# Side-chain changes in a minibinder against RNA 2',3'-cyclic phosphodiesterase

The target is the RNA 2',3'-cyclic phosphodiesterase from Chloroflexota.

Target sequence: MPTYRLFIAINPPHDLLEALQTAQRHLQRKLAGYPLRWSRPEGIHLTLKFLGETDTARIDAITEALTAVAARHTAFELPVGGLGMFPNARRPNVLWVGVADEARRLRHLAADVDKAVARLGWSREKRPFNGHLTLARVKKQAGSRERRELGEQVLSLRGYEKLGVLPVHTIHLMRSQLHPDGAIYTELHAVDLTGRRRD

Starting binder: MMNLEEENQLELLEDMQQFAKELLNETKGNISEEELIDEAYDFLIYDEPFELLQFDDFKAYVKEFKEKGLISLEYQ

Nothing here is measured in a lab: the structures are predicted, and each effect is judged by how the prediction model scores the interface.

## The binder's aromatic residues and the loop after helix 2

The first mutant combines F19W and E48W, and predicted binding is reduced. In the starting binder, F19 on helix 1 rests against target R91. The loop residue E48 forms salt bridges with target R37 and R137 and a hydrogen bond to the backbone of target A183. Tryptophan adds bulk at both sites and removes the charge at 48, but the mutant cannot be placed reliably, so either change could be responsible. The starting design remains the template, the best design so far, on which the next mutant is built.

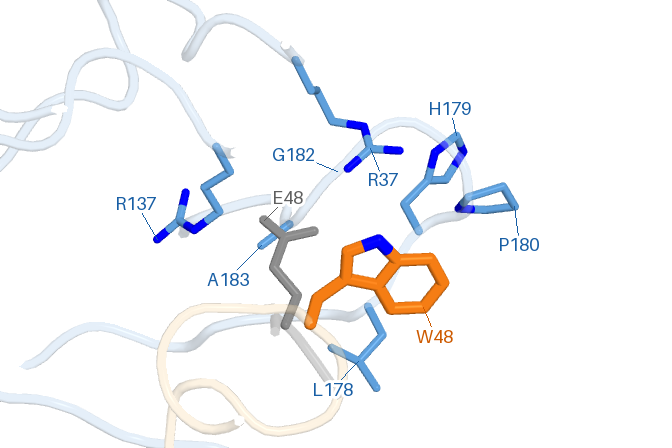
E48W near target R37, R137 and A183, with the old side chain gray, the new one orange and target residues blue. Dashes in these pictures mark polar contacts in a single prediction; only those that persist from model to model count as bonds in the text.

With Y46H on helix 2, the modelled interaction gets stronger. The tyrosine lies against target F86, N93 and V94. Histidine keeps F86 and V94 and adds a backbone hydrogen bond with target R137, although binder E48 loses its bond to target A183. The smaller ring may let the end of the helix settle more comfortably. H46 joins the template.

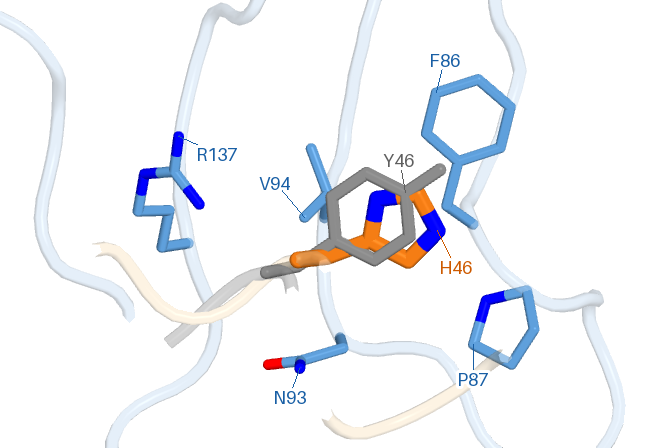
Y46H among target F86, N93, V94 and R137.

Next, F19Y with F43I is far inferior by the score. Both template phenylalanines touch target R91, and F43 on helix 2 also meets target P87, N93 and R147. A flat ring suits proline and arginine surfaces, which branched isoleucine may cover poorly. There is no dependable model of this complex, though, and the added hydroxyl at 19 could also matter. Neither change is kept.

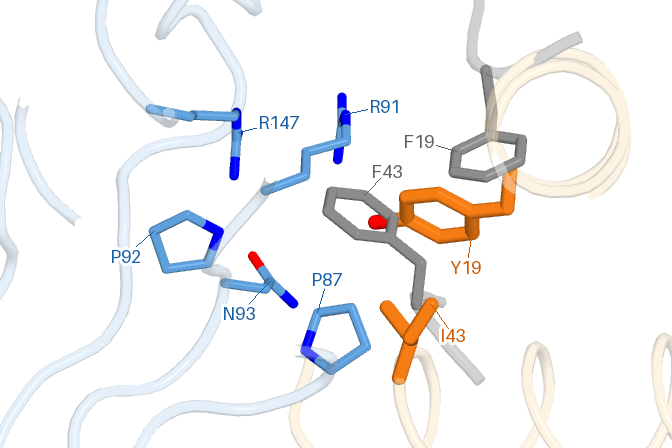
F43I and F19Y beside target P87, R91, N93 and R147.

D15E on helix 1 leaves predicted binding essentially unchanged. The aspartate's salt bridge with target K140 becomes a simple packing contact for the longer glutamate. Elsewhere, binder H46 reaches target P87 and binder E48 hydrogen-bonds to target Y185, so the losses and gains may cancel. The template keeps D15.

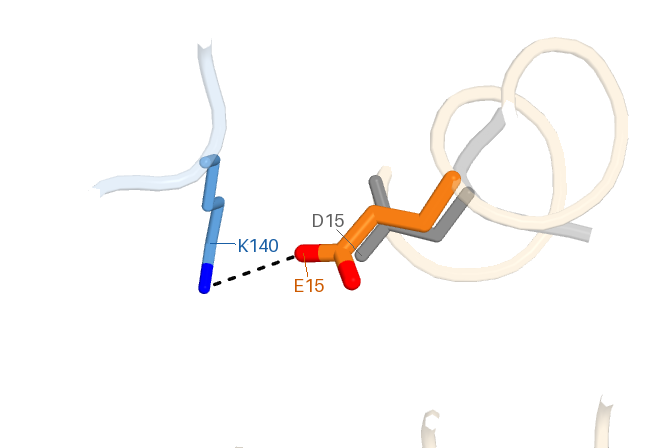
D15E next to target K140.

Pairing E22H with L52V makes the modelled interaction much weaker. In the template, E22 on helix 1 forms a salt bridge with target R91 and a hydrogen bond with target S144, while L52 in the loop lies on target R5, F50 and G52. Histidine gives up the negative charge and valine has less reach. The mutant has no trustworthy placement to tell these effects apart, and both changes are dropped.

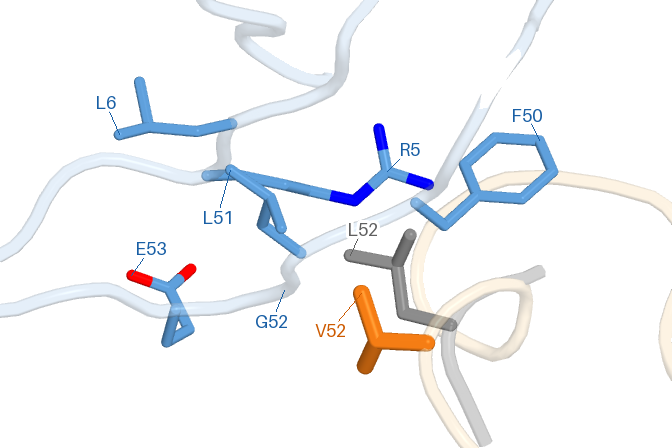
L52V laid onto the template's pose, near target R5, F50 and G52.

The mutant carrying D42Y and E48L is about level with the template by the score. On helix 2, Y42 replaces a salt bridge to target R127 with a hydrogen bond and packing against target F86, P87 and R127. L48 only grazes target N93 and R137, giving up the glutamate's salt bridge to the latter. The binder also shifts: its E39 gains contacts with target P87 and N88, while its H46 and E51 lose their bonds to target R137. New packing seems to make up for lost polar contacts, and the template stays as it is.

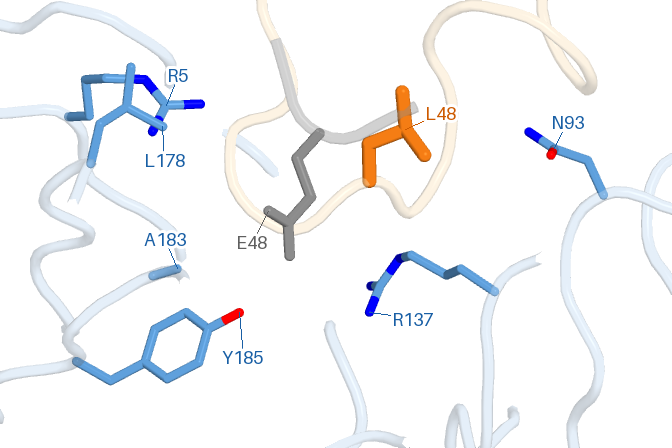
E48L with target R5, N93, R137 and L178.

Q18K together with E51Q improves predicted binding greatly. On helix 1, Q18 only brushes target K140, and K18 does little more, adding a light touch on target A142. In the loop, Q51 stays against target F50 but trades the salt bridge with target R137 for a hydrogen bond to target R5. Binder L52 also exchanges its contact with target R5 for one with target L51. A neutral amide may fit this acid-rich loop better than another carboxylate, but neither change is tested alone. Both enter the template.

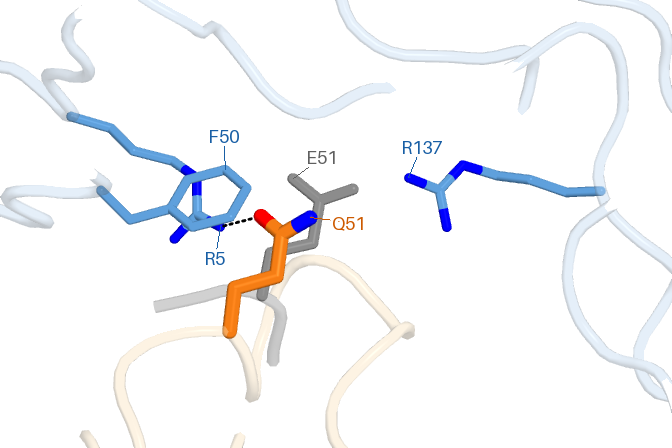
E51Q near target R5, F50 and R137.

Combining L23F with F43N sharply reduces predicted binding. L23 on helix 1 is only at the fringe of target R91, whereas F43 fills the patch formed by target P87, R91, N93 and R147. Small, polar asparagine would cover little of it. The binder's position is now uncertain and L23F may contribute, but two poor mutants lacking F43 suggest that the ring matters. The template takes neither change.

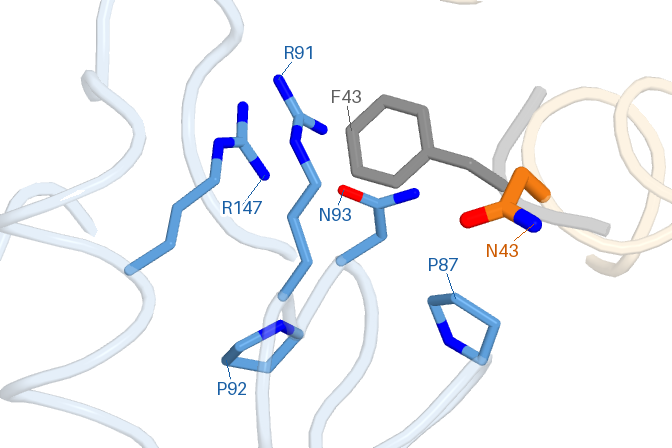
F43N facing target P87, R91, N93 and R147.

## Polar side chains facing the target's arginines and lysines

E48D alone is far inferior by the score. In the current template, E48 lies against target L178, hydrogen-bonds to target Y185 and makes a backbone hydrogen bond with target R5. With aspartate, no convincing complex emerges, so a negative charge is not enough. Since leucine is tolerated here alongside D42Y, reach or nonpolar surface may be what aspartate lacks. E48 stays.

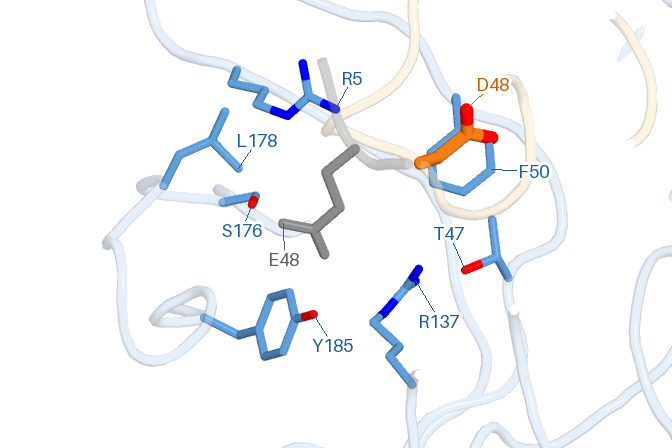
E48D laid onto the template's pose, near target R5, R137, L178 and Y185.

One position earlier in the loop, D47E makes no real difference to the modelled interaction. The longer acid leaves its hydrogen bond with target N93 and forms a salt bridge with target K140. Binder E26 gains a hydrogen bond to target S144, and binder L52 loses touch with target L51. It looks like an even trade, and D47 is retained.

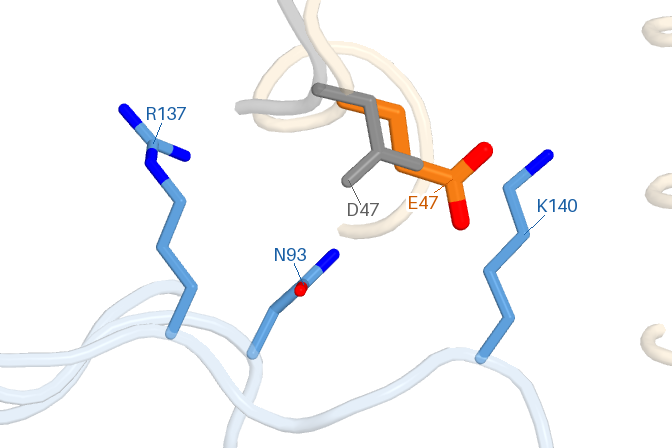
D47E with target N93, R137 and K140.

When D42S and I45N are made together on helix 2, the modelled interaction gets much weaker. Position 42 only skims target P87 before and after, but I45 lies against target R127 and asparagine finds no lasting partner. Binder F19, D47 and L52 also lose contacts with target R91, N93 and L51, respectively, while binder D56 gains a salt bridge with target K126. Such scattered losses suggest that the pair disturbs how the whole binder sits, and it is not carried forward.

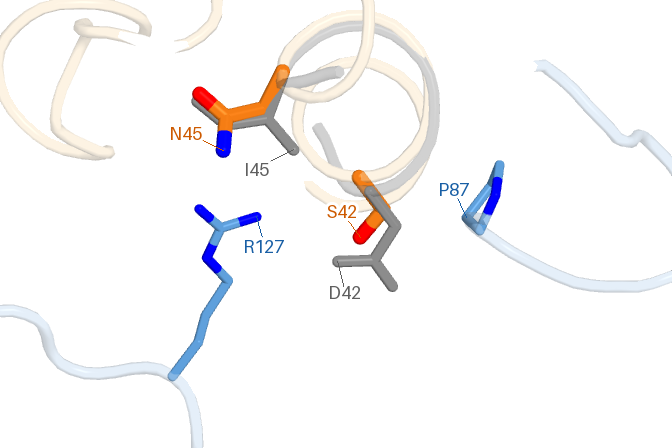
D42S and I45N beside target P87 and R127.

Predicted binding is greatly reduced by Q51V. The template's glutamine hydrogen-bonds to target R5 while resting on target F50. Valine's side chain cannot make that bond, and its branching near the backbone may strain the loop. This is inferred from the template, since the mutant has no reliable docked position. Q51 is kept.

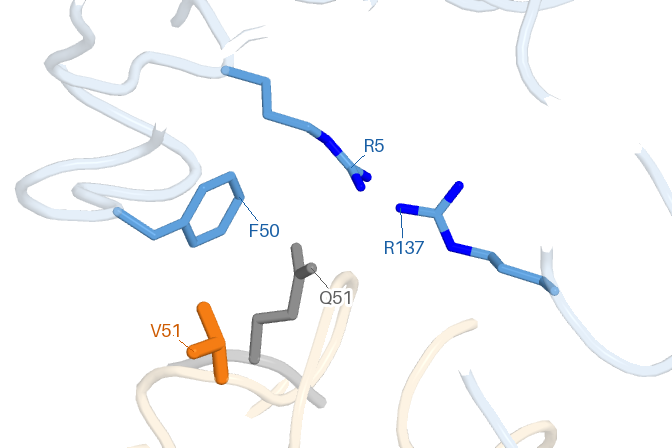
Q51V near target R5, F50 and R137.

Back on helix 1, E22A makes the modelled interaction far weaker. Alanine removes the salt bridge with target R91, and the model no longer settles on a binding arrangement. This single change points to E22 as an anchor, and suggests that losing it could also explain the earlier result for E22H with L52V. The template keeps its glutamate.

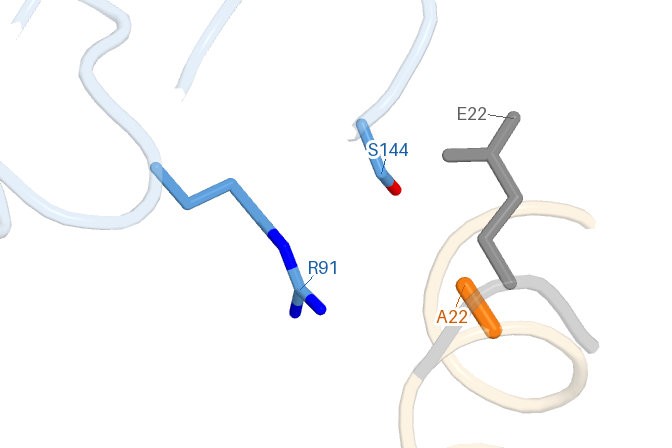
E22A opposite target R91 and S144.

## The binder's termini and the far end of the loop

E5T, near the binder's N-terminus, is superior by the score. Neither glutamate nor threonine holds a consistent contact with the target, so the contacts do not explain the gain. T5 goes into the template.

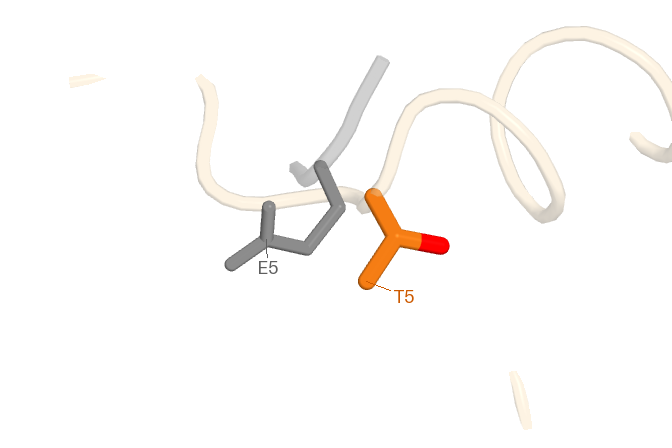
E5T on the binder, with no target residue close enough to draw.

With L52G and F65Q, predicted binding is improved. Binder L52 covers target F50, L51 and G52, whereas glycine scarcely reaches target F50. Position 65 on helix 3 has no stable target contact in either form. Elsewhere, binder Y41 meets target R127, binder H46 moves from target P87 to V94, and binder E48 trades its contact with target L178 for a salt bridge with target R37. A more flexible loop might allow this, though F65Q could also act through the binder's fold. Both changes are carried forward.

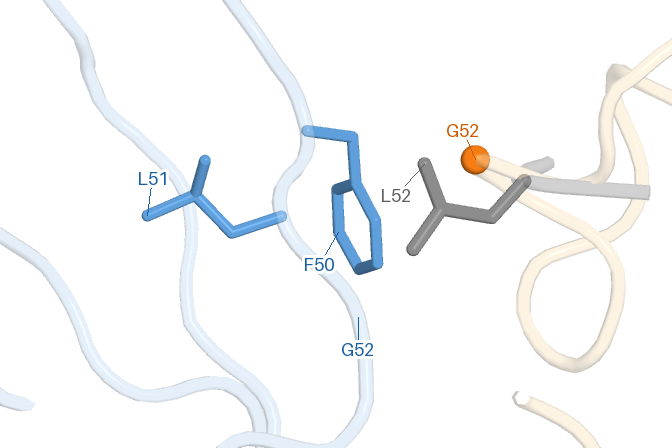
Binder L52G beside target F50, L51 and G52.

F55Y on helix 3 scores about the same as the template. The phenylalanine makes only glancing contact with target R127, and tyrosine has no regular partner. Binder H46 regains target P87 as binder Y41 loses target R127. The extra hydroxyl appears to offer little at this peripheral site, and F55 remains.

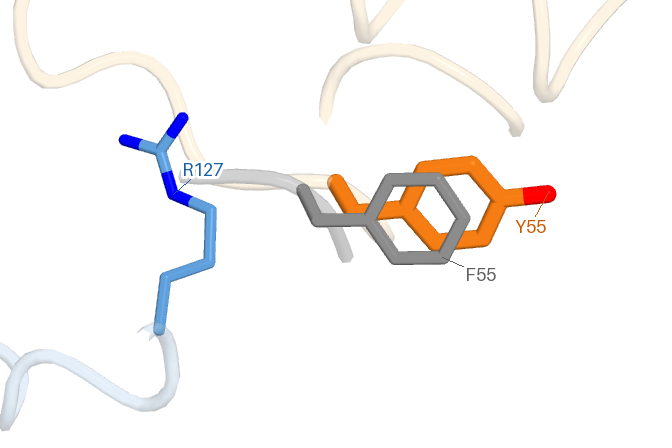
F55Y near target R127.

## Around target F86, L178 and R91

The modelled interaction gets weaker with H46Y and P49M. Methionine touches target L178 just as the loop's proline does. Tyrosine returns to target F86, N93 and V94 without histidine's backbone hydrogen bond to target R137, and binder D47 loses its bond to target N93. This agrees with the earlier preference for histidine, although losing proline's rigidity may also cost something. Neither change is adopted.

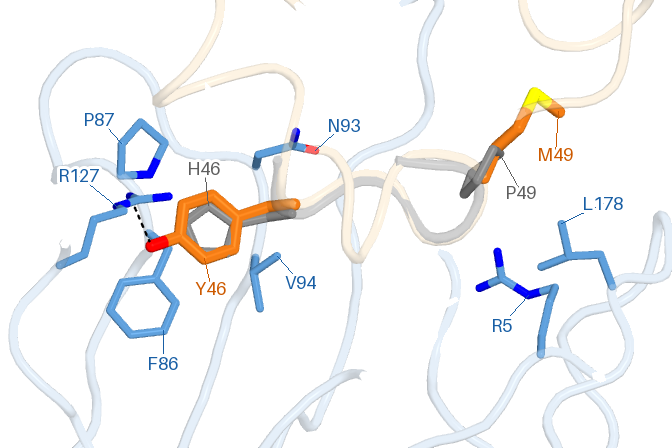
H46Y and P49M with target F86, N93, V94 and L178.

Predicted binding is about unchanged with L23R on helix 1. Leucine hardly reaches target R91, while arginine lies against it and so brings two positive charges together. The added contact and the repulsion may offset each other, and the template keeps L23.

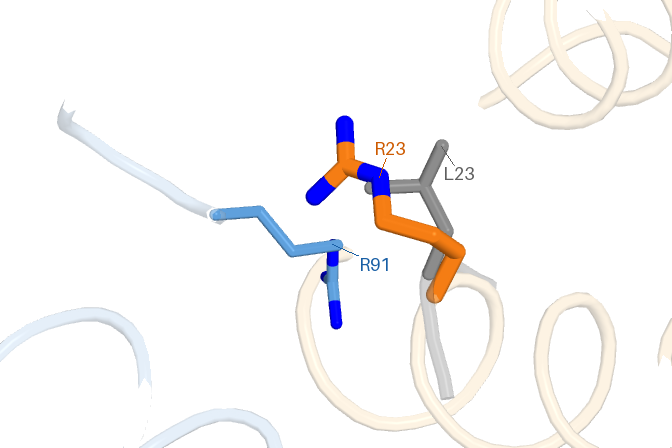
L23R next to target R91.

## The whole interface

The best design carries E5T, Q18K, Y46H, E51Q, L52G and F65Q. It is far superior to the starting binder by the score, and its interface is predicted with confidence.

Final binder: MMNLTEENQLELLEDMQKFAKELLNETKGNISEEELIDEAYDFLIHDEPFQGLQFDDFKAYVKEQKEKGLISLEYQ

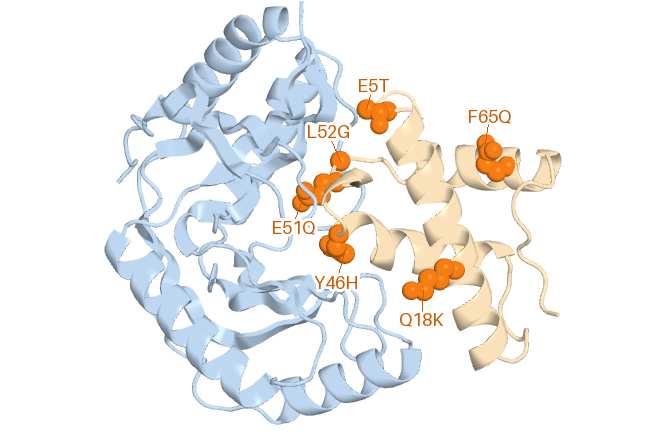
The final complex, with the target pale blue, the binder pale orange and side chains that differ from the start as orange spheres.

The predictions favor a binder that meets this arginine- and lysine-rich surface with well-placed acids and a few rings. On helix 1, E22 and E26 pair with target R91 and S144, and E11 and D15 pair with target K140. Of these, the glutamate at 22 has the clearest support. On helix 2, D38, Y41 and D42 engage target R127. Phenylalanine appears to suit position 43, against target P87, R91, N93 and R147, and histidine is preferred over tyrosine at 46, against target F86 and V94.

In the binder's loop, the predictions favor glutamate at 48, reaching target R37 and R137, and glutamine at 51, beside target F50. Position 52 can do without a large side chain, at least alongside Q65, and positions 15 and 47 accept either acid.

The changes to avoid are removing the acid at 22, shortening 48 to aspartate and putting valine at 51. With less certainty, because they are only tested in pairs, the predictions also argue against replacing F43, enlarging F19 and combining D42S with I45N.